The target was a YlxR domain-containing protein from Micrococcales.

Target sequence: MSGRLRARRTPTPVTVRTTGLRTCVGCRARDERSMLLRVVALPGNDSGSDPVGMAVLAPDERVRLPGRGAWLHPSLDCLDKAIQRRTFARALRLSTSVDATRVRAWITQQQV

Starting minibinder sequence: PNFYYEGWSLEEAEVEYANVQEEFEVFLRMVRQGRISKREARRMRKNHEEAFAELEQLLKELQ

In silico complex, binder last:
């Protein structure tokens, strides 16, 4: 039993679960990551203006930006639910309100 | 409060823990490559650690 408790208590090796269900922060439904948009908070200025400013969300279509992601069906209905329910800030552990303008623009561009 | 994972099932929490691990591994690679400033790296690490702590607590409660 020596030492294994630390290593073996890690849930599920990444290889089993990394193929891909994510939970939409808007509707809370689970879906394959290929059906969802990753949304990240952009890096802010470290000089401490975040409490008076909004956290700016960016669409991360190619899943290449660092940090925590929130996953969203790319629909205005799910975006509006996430904003109304403030789930971006909770999922991303942000202390401020969010600016979803870039995410809305991206979704609108994809849908007529 | 701000407990995002409230009401999640064991299976959902396990999948999310693996997802956060995958994101953290990508983050660590970018730190090693010098692609993230020290201040940003500290903030992102704290954010990942908080998510791990919430999920570890949830997994403990669901088992």
């Amino acid at each position: 039993m020596s030492g294994r408790l630390r290593a073996r208590r890690t849930p599920t090796p990444v290889t089993v679960r990394t193929t891909g269900l994510r939970t939409c922060v808007g509707c809370r439904a689970r879906d394959e990551r290929s059906m969802l948009l990753r949304v990240v908070a952009l890096p802010g200025n470290d000089s401490g203006s975040d409490p008076v400013g909004m956290a700016v969300l960016a669409p991360d279509e190619r899943v290449r930006l660092p940090g925590r992601g929130a996953w969203l069906h790319p629909s205005l209905d799910c975006l509006d639910k996430a904003i109304q329910r403030r789930t971006f800030a909770r999922a991303l552990r942000l202390s401020t309100s969010v600016d979803a303008t870039r995410v809305r623009a991206w979704i609108t561009q994809q849908q007529v | 409060p701000n407990f995002y994972y409230e009401g999640w099932s064991l299976e959902e929490a396990e999948v999310e823990y693996a997802n956060v691990q995958e994101e953290f591994e990508v983050f660590l690679r970018m730190v090693r490559q010098g692609r993230i400033s020290k201040r940003e790296a500290r903030r992102m690490r704290k954010n990942h650690e908080e998510a791990f702590a919430e999920l570890e607590q949830l997994l403990k409660e669901l088992q």

Every structure and binding effect described here was predicted by computation, not measured.

## Trial 1: Ala18→Ser

Our model suggested that Ala18→Ser had little effect on recognition of the target. In the binder's first helix, Ala18 had only grazed target Val14, and serine found no lasting partner as the binder shifted. The position appeared to contribute little. The starting design remained the template, the best design so far and the basis for the next replacement.

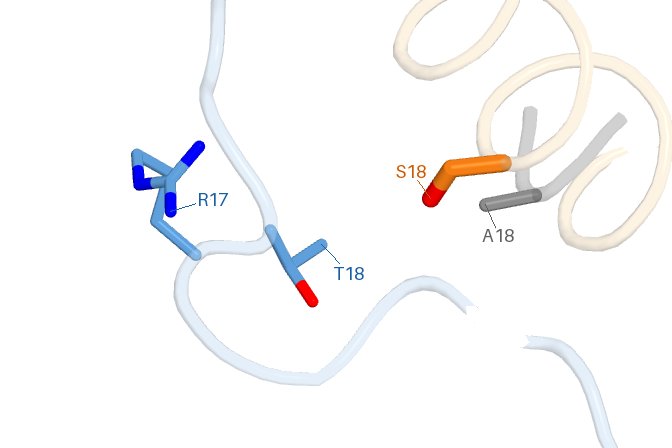
Ala18→Ser near target Arg17 and Thr18, with the old side chain gray, the new one orange and target residues blue. These views use one predicted model apiece and draw its polar contacts as dashes; only those that persist from model to model count as bonds in the text.

## Trial 2: Tyr4→Ala

Compared with the template, Tyr4→Ala was predicted to reduce affinity. Tyr4, in the binder's N-terminal loop, had rested against target Arg90 and Ala91, whereas alanine scarcely reached target Arg90 and Arg93. The binder moved, and among other changes its Glu50 lost a salt bridge to target Arg93. A methyl group probably could not replace the broad surface of the ring, and Tyr4 was kept.

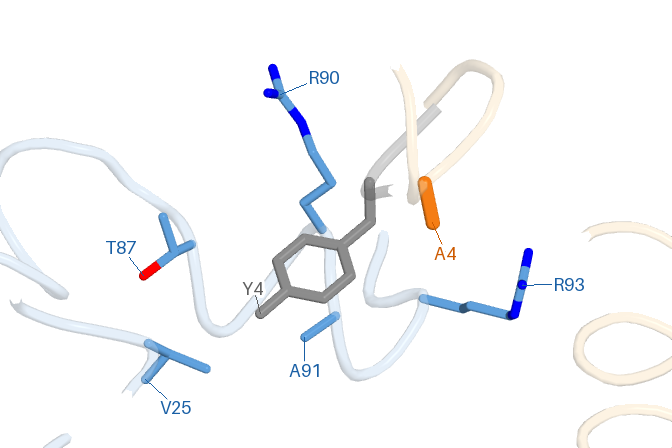
Tyr4→Ala with target Val25, Thr87, Arg90, Ala91 and Arg93.

## Trial 3: His48→Leu

With His48→Leu, affinity for the target was expected to increase. His48, in the binder's second helix, had lain against target Gly67 and Arg68; leucine touched only the arginine. Arginine has a hydrocarbon stem beneath its charged tip, which may have suited leucine better than a polar imidazole ring.

Elsewhere, binder Val15 gained contact with target Thr18, Arg22 and Arg30, although hydrogen bonds from binder Tyr5 to target Arg68 and from binder Asn19 to the target Leu21 backbone disappeared. Leu48 entered the template.

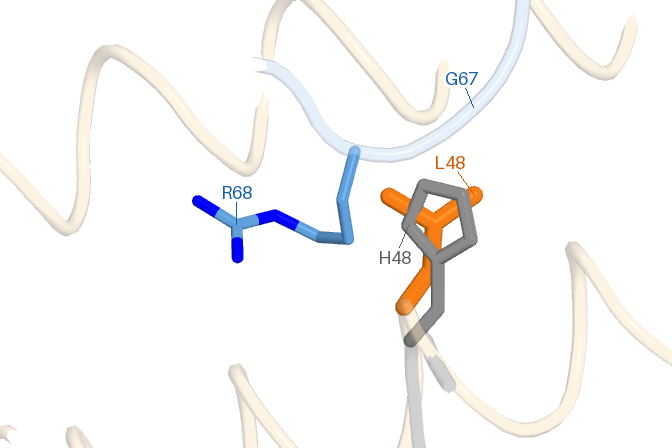
His48→Leu beside target Gly67 and Arg68.

## Trial 4: Met44→Gln

Given Met44→Gln, the binder was predicted to engage the target far less readily. Met44, in its second helix, had covered target Pro66 and Gly67. Glutamine stayed against the glycine and hydrogen-bonded to its backbone but let go of the proline, while binder Asn19 lost its hydrogen bond to target Trp71. An amide must shed water to enter an interface, so the new bond probably did not repay the loss of nonpolar contact. The template kept Met44.

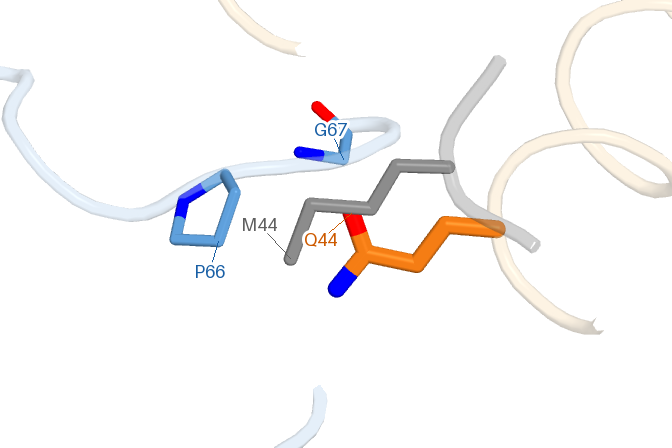
Met44→Gln beside target Pro66 and Gly67.

## Trial 5: Ile36→Phe and Phe52→Tyr

The sequence containing Ile36→Phe and Phe52→Tyr was predicted to bind much more loosely. In the loop between the binder's helices, Phe36 met target Pro66 just as isoleucine had. In the second helix, Tyr52 reached target Pro11, where phenylalanine had had no stable partner. Binder Met44, however, lost touch with target Gly67. These modest changes did not explain so large a drop, and neither replacement could be blamed alone. Both were discarded.

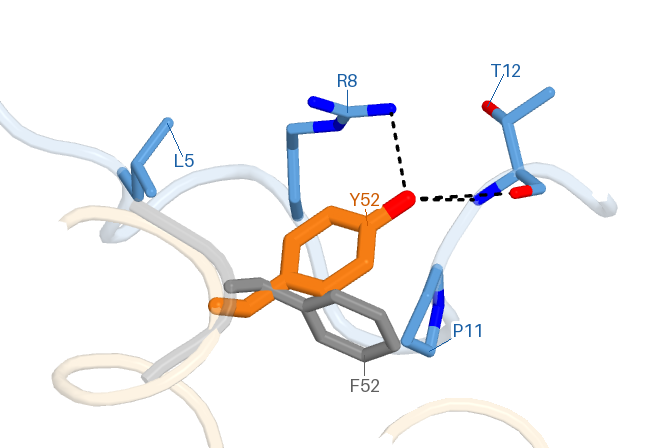
Phe52→Tyr with target Leu5, Arg8, Pro11 and Thr12.

## Trial 6: Val15→Ile and Glu50→Ser

Against the target, the form with Val15→Ile and Glu50→Ser performed better than the template in the prediction. In the binder's first helix, Val15 had touched target Thr18, Leu21, Arg22 and Arg30; isoleucine retained only Leu21. In the second helix, Glu50 had leaned on target Arg93, by now without a salt bridge, and serine kept that contact while adding a hydrogen bond.

The binder also shifted, and its Tyr5 regained the hydrogen bond to target Arg68. These bonds may have helped, but the effects of the replacements could not be separated. Both were carried forward.

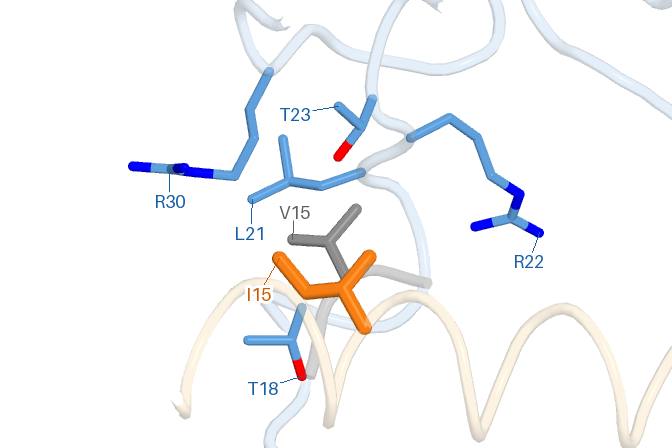
Val15→Ile among target Thr18, Leu21, Arg22, Thr23 and Arg30.

## Trial 7: Arg39→Leu

Our model suggested that Arg39→Leu hindered recognition of the target. Arg39, in the binder's second helix, had formed a salt bridge with target Asp46, an acidic spot on a largely basic surface. Leucine made no persistent contact, and in the shifted complex binder Asn2 parted from target Arg90. Losing the charge pair was a plausible cause, and Arg39 stayed.

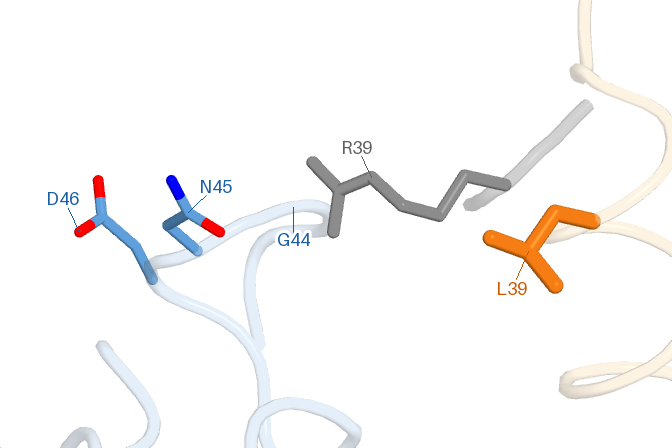
Arg39→Leu near target Gly44, Asn45 and Asp46.

## Trial 8: Trp8→Glu and Arg43→Ile

Relative to the template, Trp8→Glu with Arg43→Ile was predicted to reduce affinity sharply. Trp8, in the binder's N-terminal loop, had lain against target Thr23 and Arg28, while Arg43 in its second helix had merely brushed target Ala41 and Pro43. Neither new residue held a contact, and binder Asn2 and Tyr4 both slipped off target Arg90.

The indole ring may have anchored the loop in a way that glutamate could not, despite a charge complementary to arginine. That remained an inference, since the replacements came together. Neither was kept.

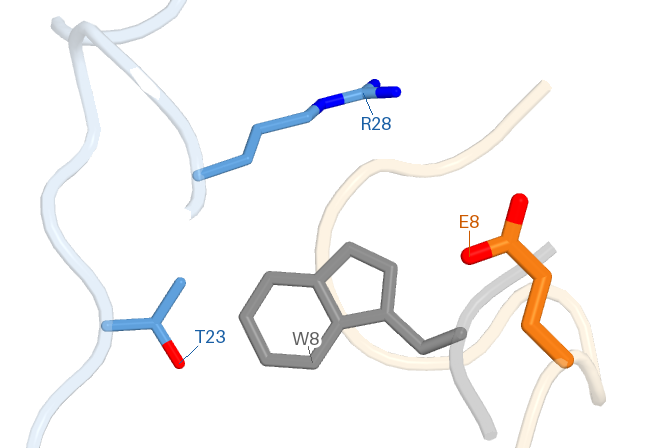
Trp8→Glu with target Thr23 and Arg28.

## Trial 9: Phe3→Gly and Met30→Phe

With Phe3→Gly and Met30→Phe, affinity was expected to rise. In the binder's N-terminal loop, Phe3 had had no regular partner, and glycine lightly touched target Arg90. In the first helix, Phe30 took over methionine's contact with target Pro66, and the binder resettled.

Aromatic rings often stack well on proline, and glycine permits backbone angles that may have helped the loop fit. Either or both could have produced the gain, and both replacements joined the template.

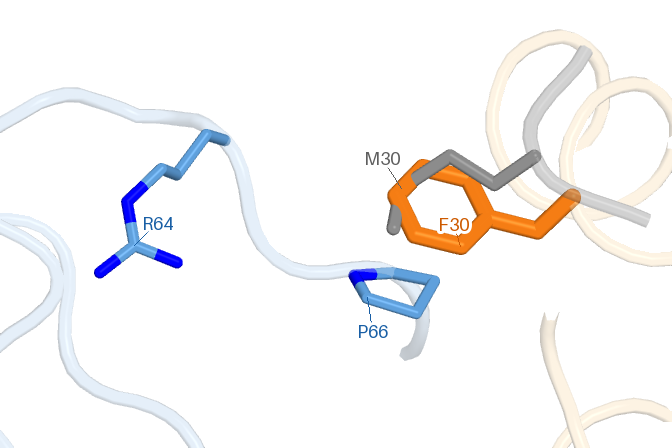
Met30→Phe beside target Arg64 and Pro66.

## Trial 10: Asn47→Ser

Carrying Asn47→Ser, the binder was predicted to engage the target about as before. Both small polar side chains sat against target Arg93 from the binder's second helix, suggesting that the amide was not essential. Binder Ile15 picked up a contact with target Thr18 without evident benefit. The template was unchanged.

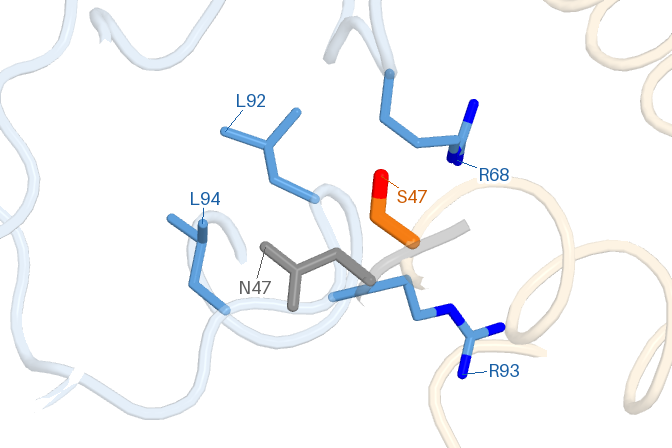
Asn47→Ser with target Arg68, Leu92, Arg93 and Leu94.

## Trial 11: Glu54→Lys

The sequence containing Glu54→Lys bound more loosely in the model. Glu54, in the binder's second helix, had formed a salt bridge with target Arg93, and lysine put a positive charge beside that same arginine. The binder shifted, and its Asn2 lost hold of target Arg90 and Arg93. Turning attraction into repulsion was the likely cause, and Glu54 was retained.

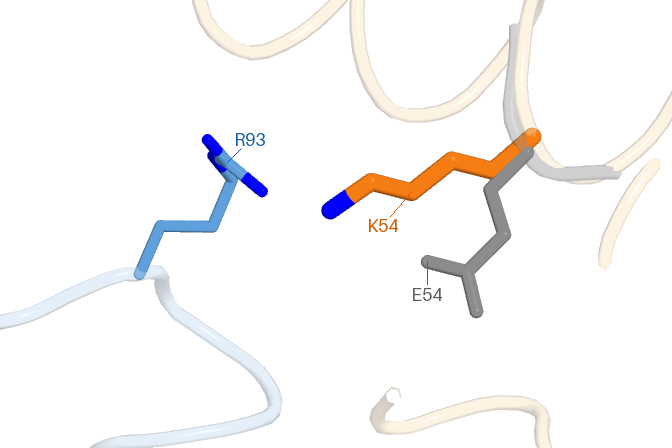
Glu54→Lys near target Arg93, with the old binder laid onto the new pose.

## Trial 12: Tyr4→Gln

Against the target, the Tyr4→Gln form was predicted to perform far worse than the template. The binder's loop tyrosine had by now spanned target Val25, Thr87, Arg90 and Ala91. Glutamine lost Val25 and Thr87, though it hydrogen-bonded to target Arg93 and the Ala91 backbone. Binder Asn2 again came away from the target. Together with the alanine result, this suggested that the site favored a broad ring, for which extra hydrogen bonds were no substitute. Tyr4 stayed.

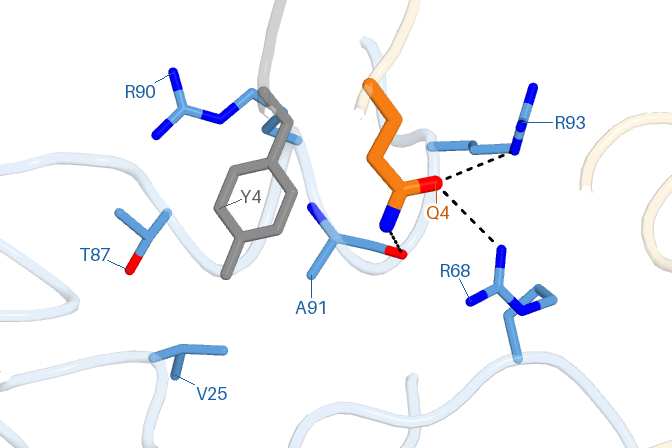
Tyr4→Gln among target Val25, Thr87, Arg90, Ala91 and Arg93.

## Trial 13: Asn2→Trp

Our model suggested that Asn2→Trp impaired recognition of the target. Near the binder's N-terminus, Asn2 had nestled against target Arg90 and Arg93 and hydrogen-bonded to the Arg90 backbone. Tryptophan kept none of this, and binder Trp8 lost contact with target Thr23 as the complex rearranged. A compact polar group apparently fitted where a bulky ring did not. The replacement was dropped.

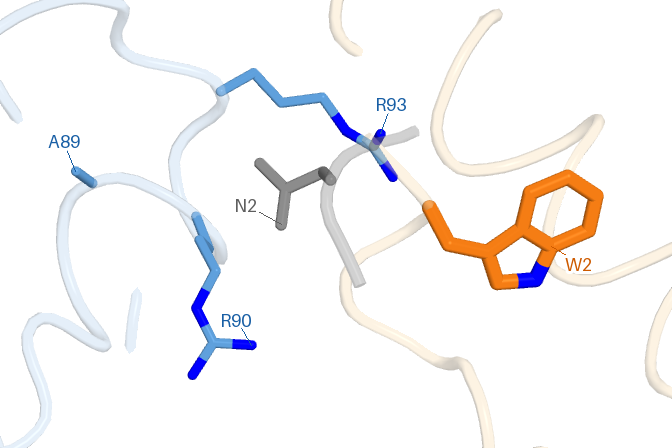
Asn2→Trp near target Ala89, Arg90 and Arg93.

## Trial 14: Ala51→Val

Compared with the template, Ala51→Val was predicted to lower affinity. From the binder's second helix, both residues touched target Arg68 and Arg93, but with valine, binder Asn2 and Ser50 no longer fitted snugly against target Arg93. The branched side chain may have crowded that arginine, and valine also favors helices less than alanine does. Ala51 remained.

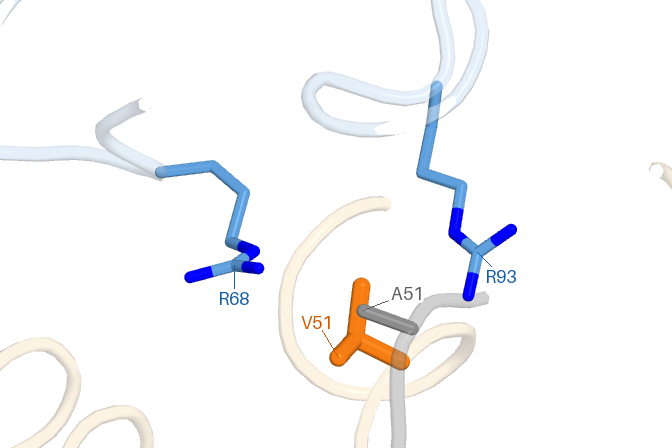
Ala51→Val beside target Arg68 and Arg93.

## Trial 15: Val26→Arg

With Val26→Arg, affinity was expected to stay roughly level. Val26, in the binder's first helix, had just skimmed target Pro66. Arginine made fuller contact with the proline but brought its positive charge near target Arg33 and Arg38. Better packing and repulsion may have offset each other, and the template kept Val26.

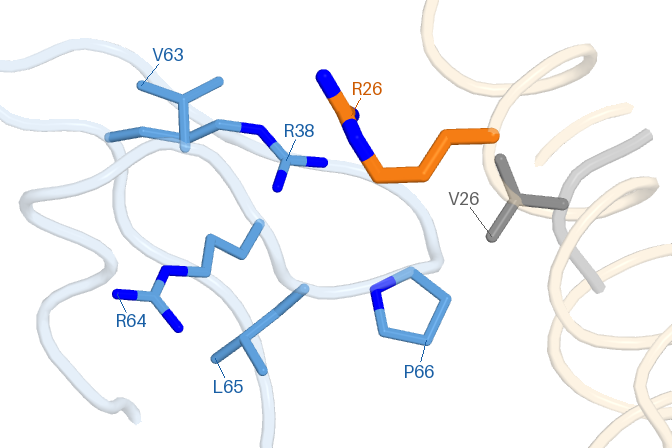
Val26→Arg with target Arg38, Arg64 and Pro66.

## Trial 16: Leu48→Phe and Glu54→Met

Bearing Leu48→Phe and Glu54→Met, both in its second helix, the binder was predicted to engage the target less readily. Phe48 added target Gly67 to leucine's contact with target Arg68. Met54 lay against target Arg93 but could not form glutamate's salt bridge, and binder Asn2 lost its contacts as the binder moved. The resemblance to Glu54→Lys pointed to the missing salt bridge, although the larger ring could also have contributed. Neither replacement was adopted.

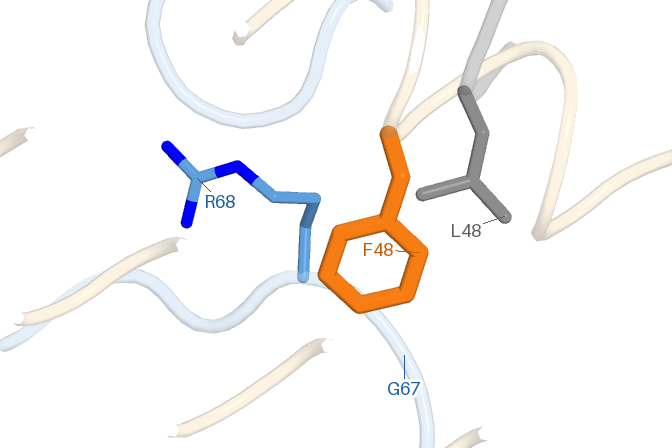
Leu48→Phe beside target Gly67 and Arg68.

## Trial 17: Tyr4→Gln and Tyr5→Asp

The sequence containing Tyr4→Gln and Tyr5→Asp was computed to bind far more loosely. In the binder's N-terminal loop, Tyr4 had covered target Val25, Thr87, Arg90 and Ala91, and Tyr5 had hydrogen-bonded to target Arg68. Neither new residue stayed in contact, and the binder took up a different position on the target. Tyr4→Gln alone had already caused a large drop, so the share due to Tyr5→Asp was unclear. Both tyrosines were kept.

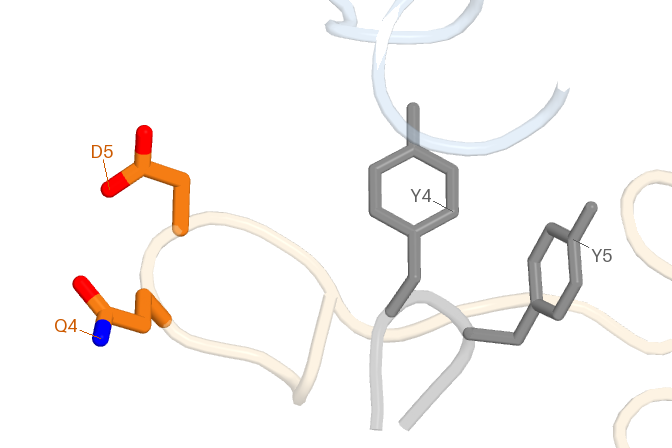
Tyr4→Gln and Tyr5→Asp, with the old binder laid onto the new pose and no target residue close enough to be drawn.

## What the predictions favored

The best design overall was the template from trial 9, carrying Phe3→Gly, Val15→Ile, Met30→Phe, His48→Leu and Glu50→Ser. It was predicted to be far better than the starting design, and its interface was modelled with confidence.

Final sequence: PNGYYEGWSLEEAEIEYANVQEEFEVFLRFVRQGRISKREARRMRKNLESAFAELEQLLKELQ

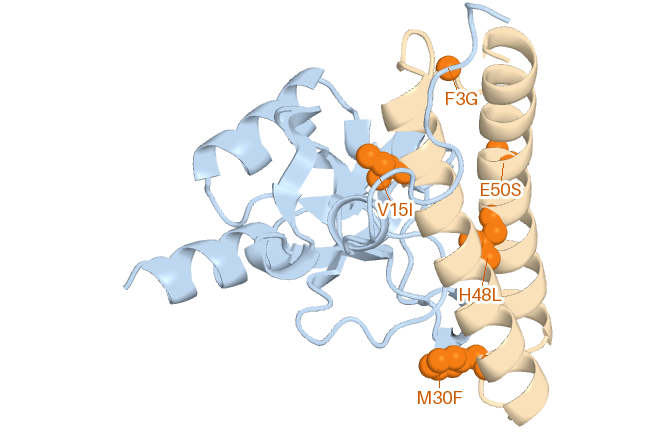
The whole final complex, with the target pale blue, the binder pale orange and the side chains that differ from the start as orange spheres.

On this arginine-rich target, the predictions favored a binder that combined acidic side chains with well-fitted nonpolar ones. Binder Glu54 paired with target Arg93, and both variants lacking it fared worse. The binder's first helix supplied further salt bridges that no replacement tested: Glu12 to target Arg28 and Arg30, Glu14 to target Arg8, Glu16 to target Arg68, Glu22 to target Arg22 and Arg33, and Glu23 to target Arg38 and Arg68. Opposite target Asp46, binder Arg39 was preferred to leucine.

Along target Pro66, Gly67 and Arg68, the favored binder offered hydrophobic Phe30, Met44 and Leu48, with the latter two supported by single replacements. Beside target Arg93, it had a small Ala51 and short polar side chains at positions 47 and 50. Its N-terminal loop presented a compact hydrogen-bonding Asn2 and the aromatic rings of Tyr4 and Trp8, with the clearest evidence for Tyr4.

The predictions disfavored removing those rings, making binder position 44 polar, adding bulk at binder positions 2 or 51, and placing a positive charge at binder position 54. New hydrogen bonds did not rescue designs that had given up nonpolar contact at binder positions 4 or 44.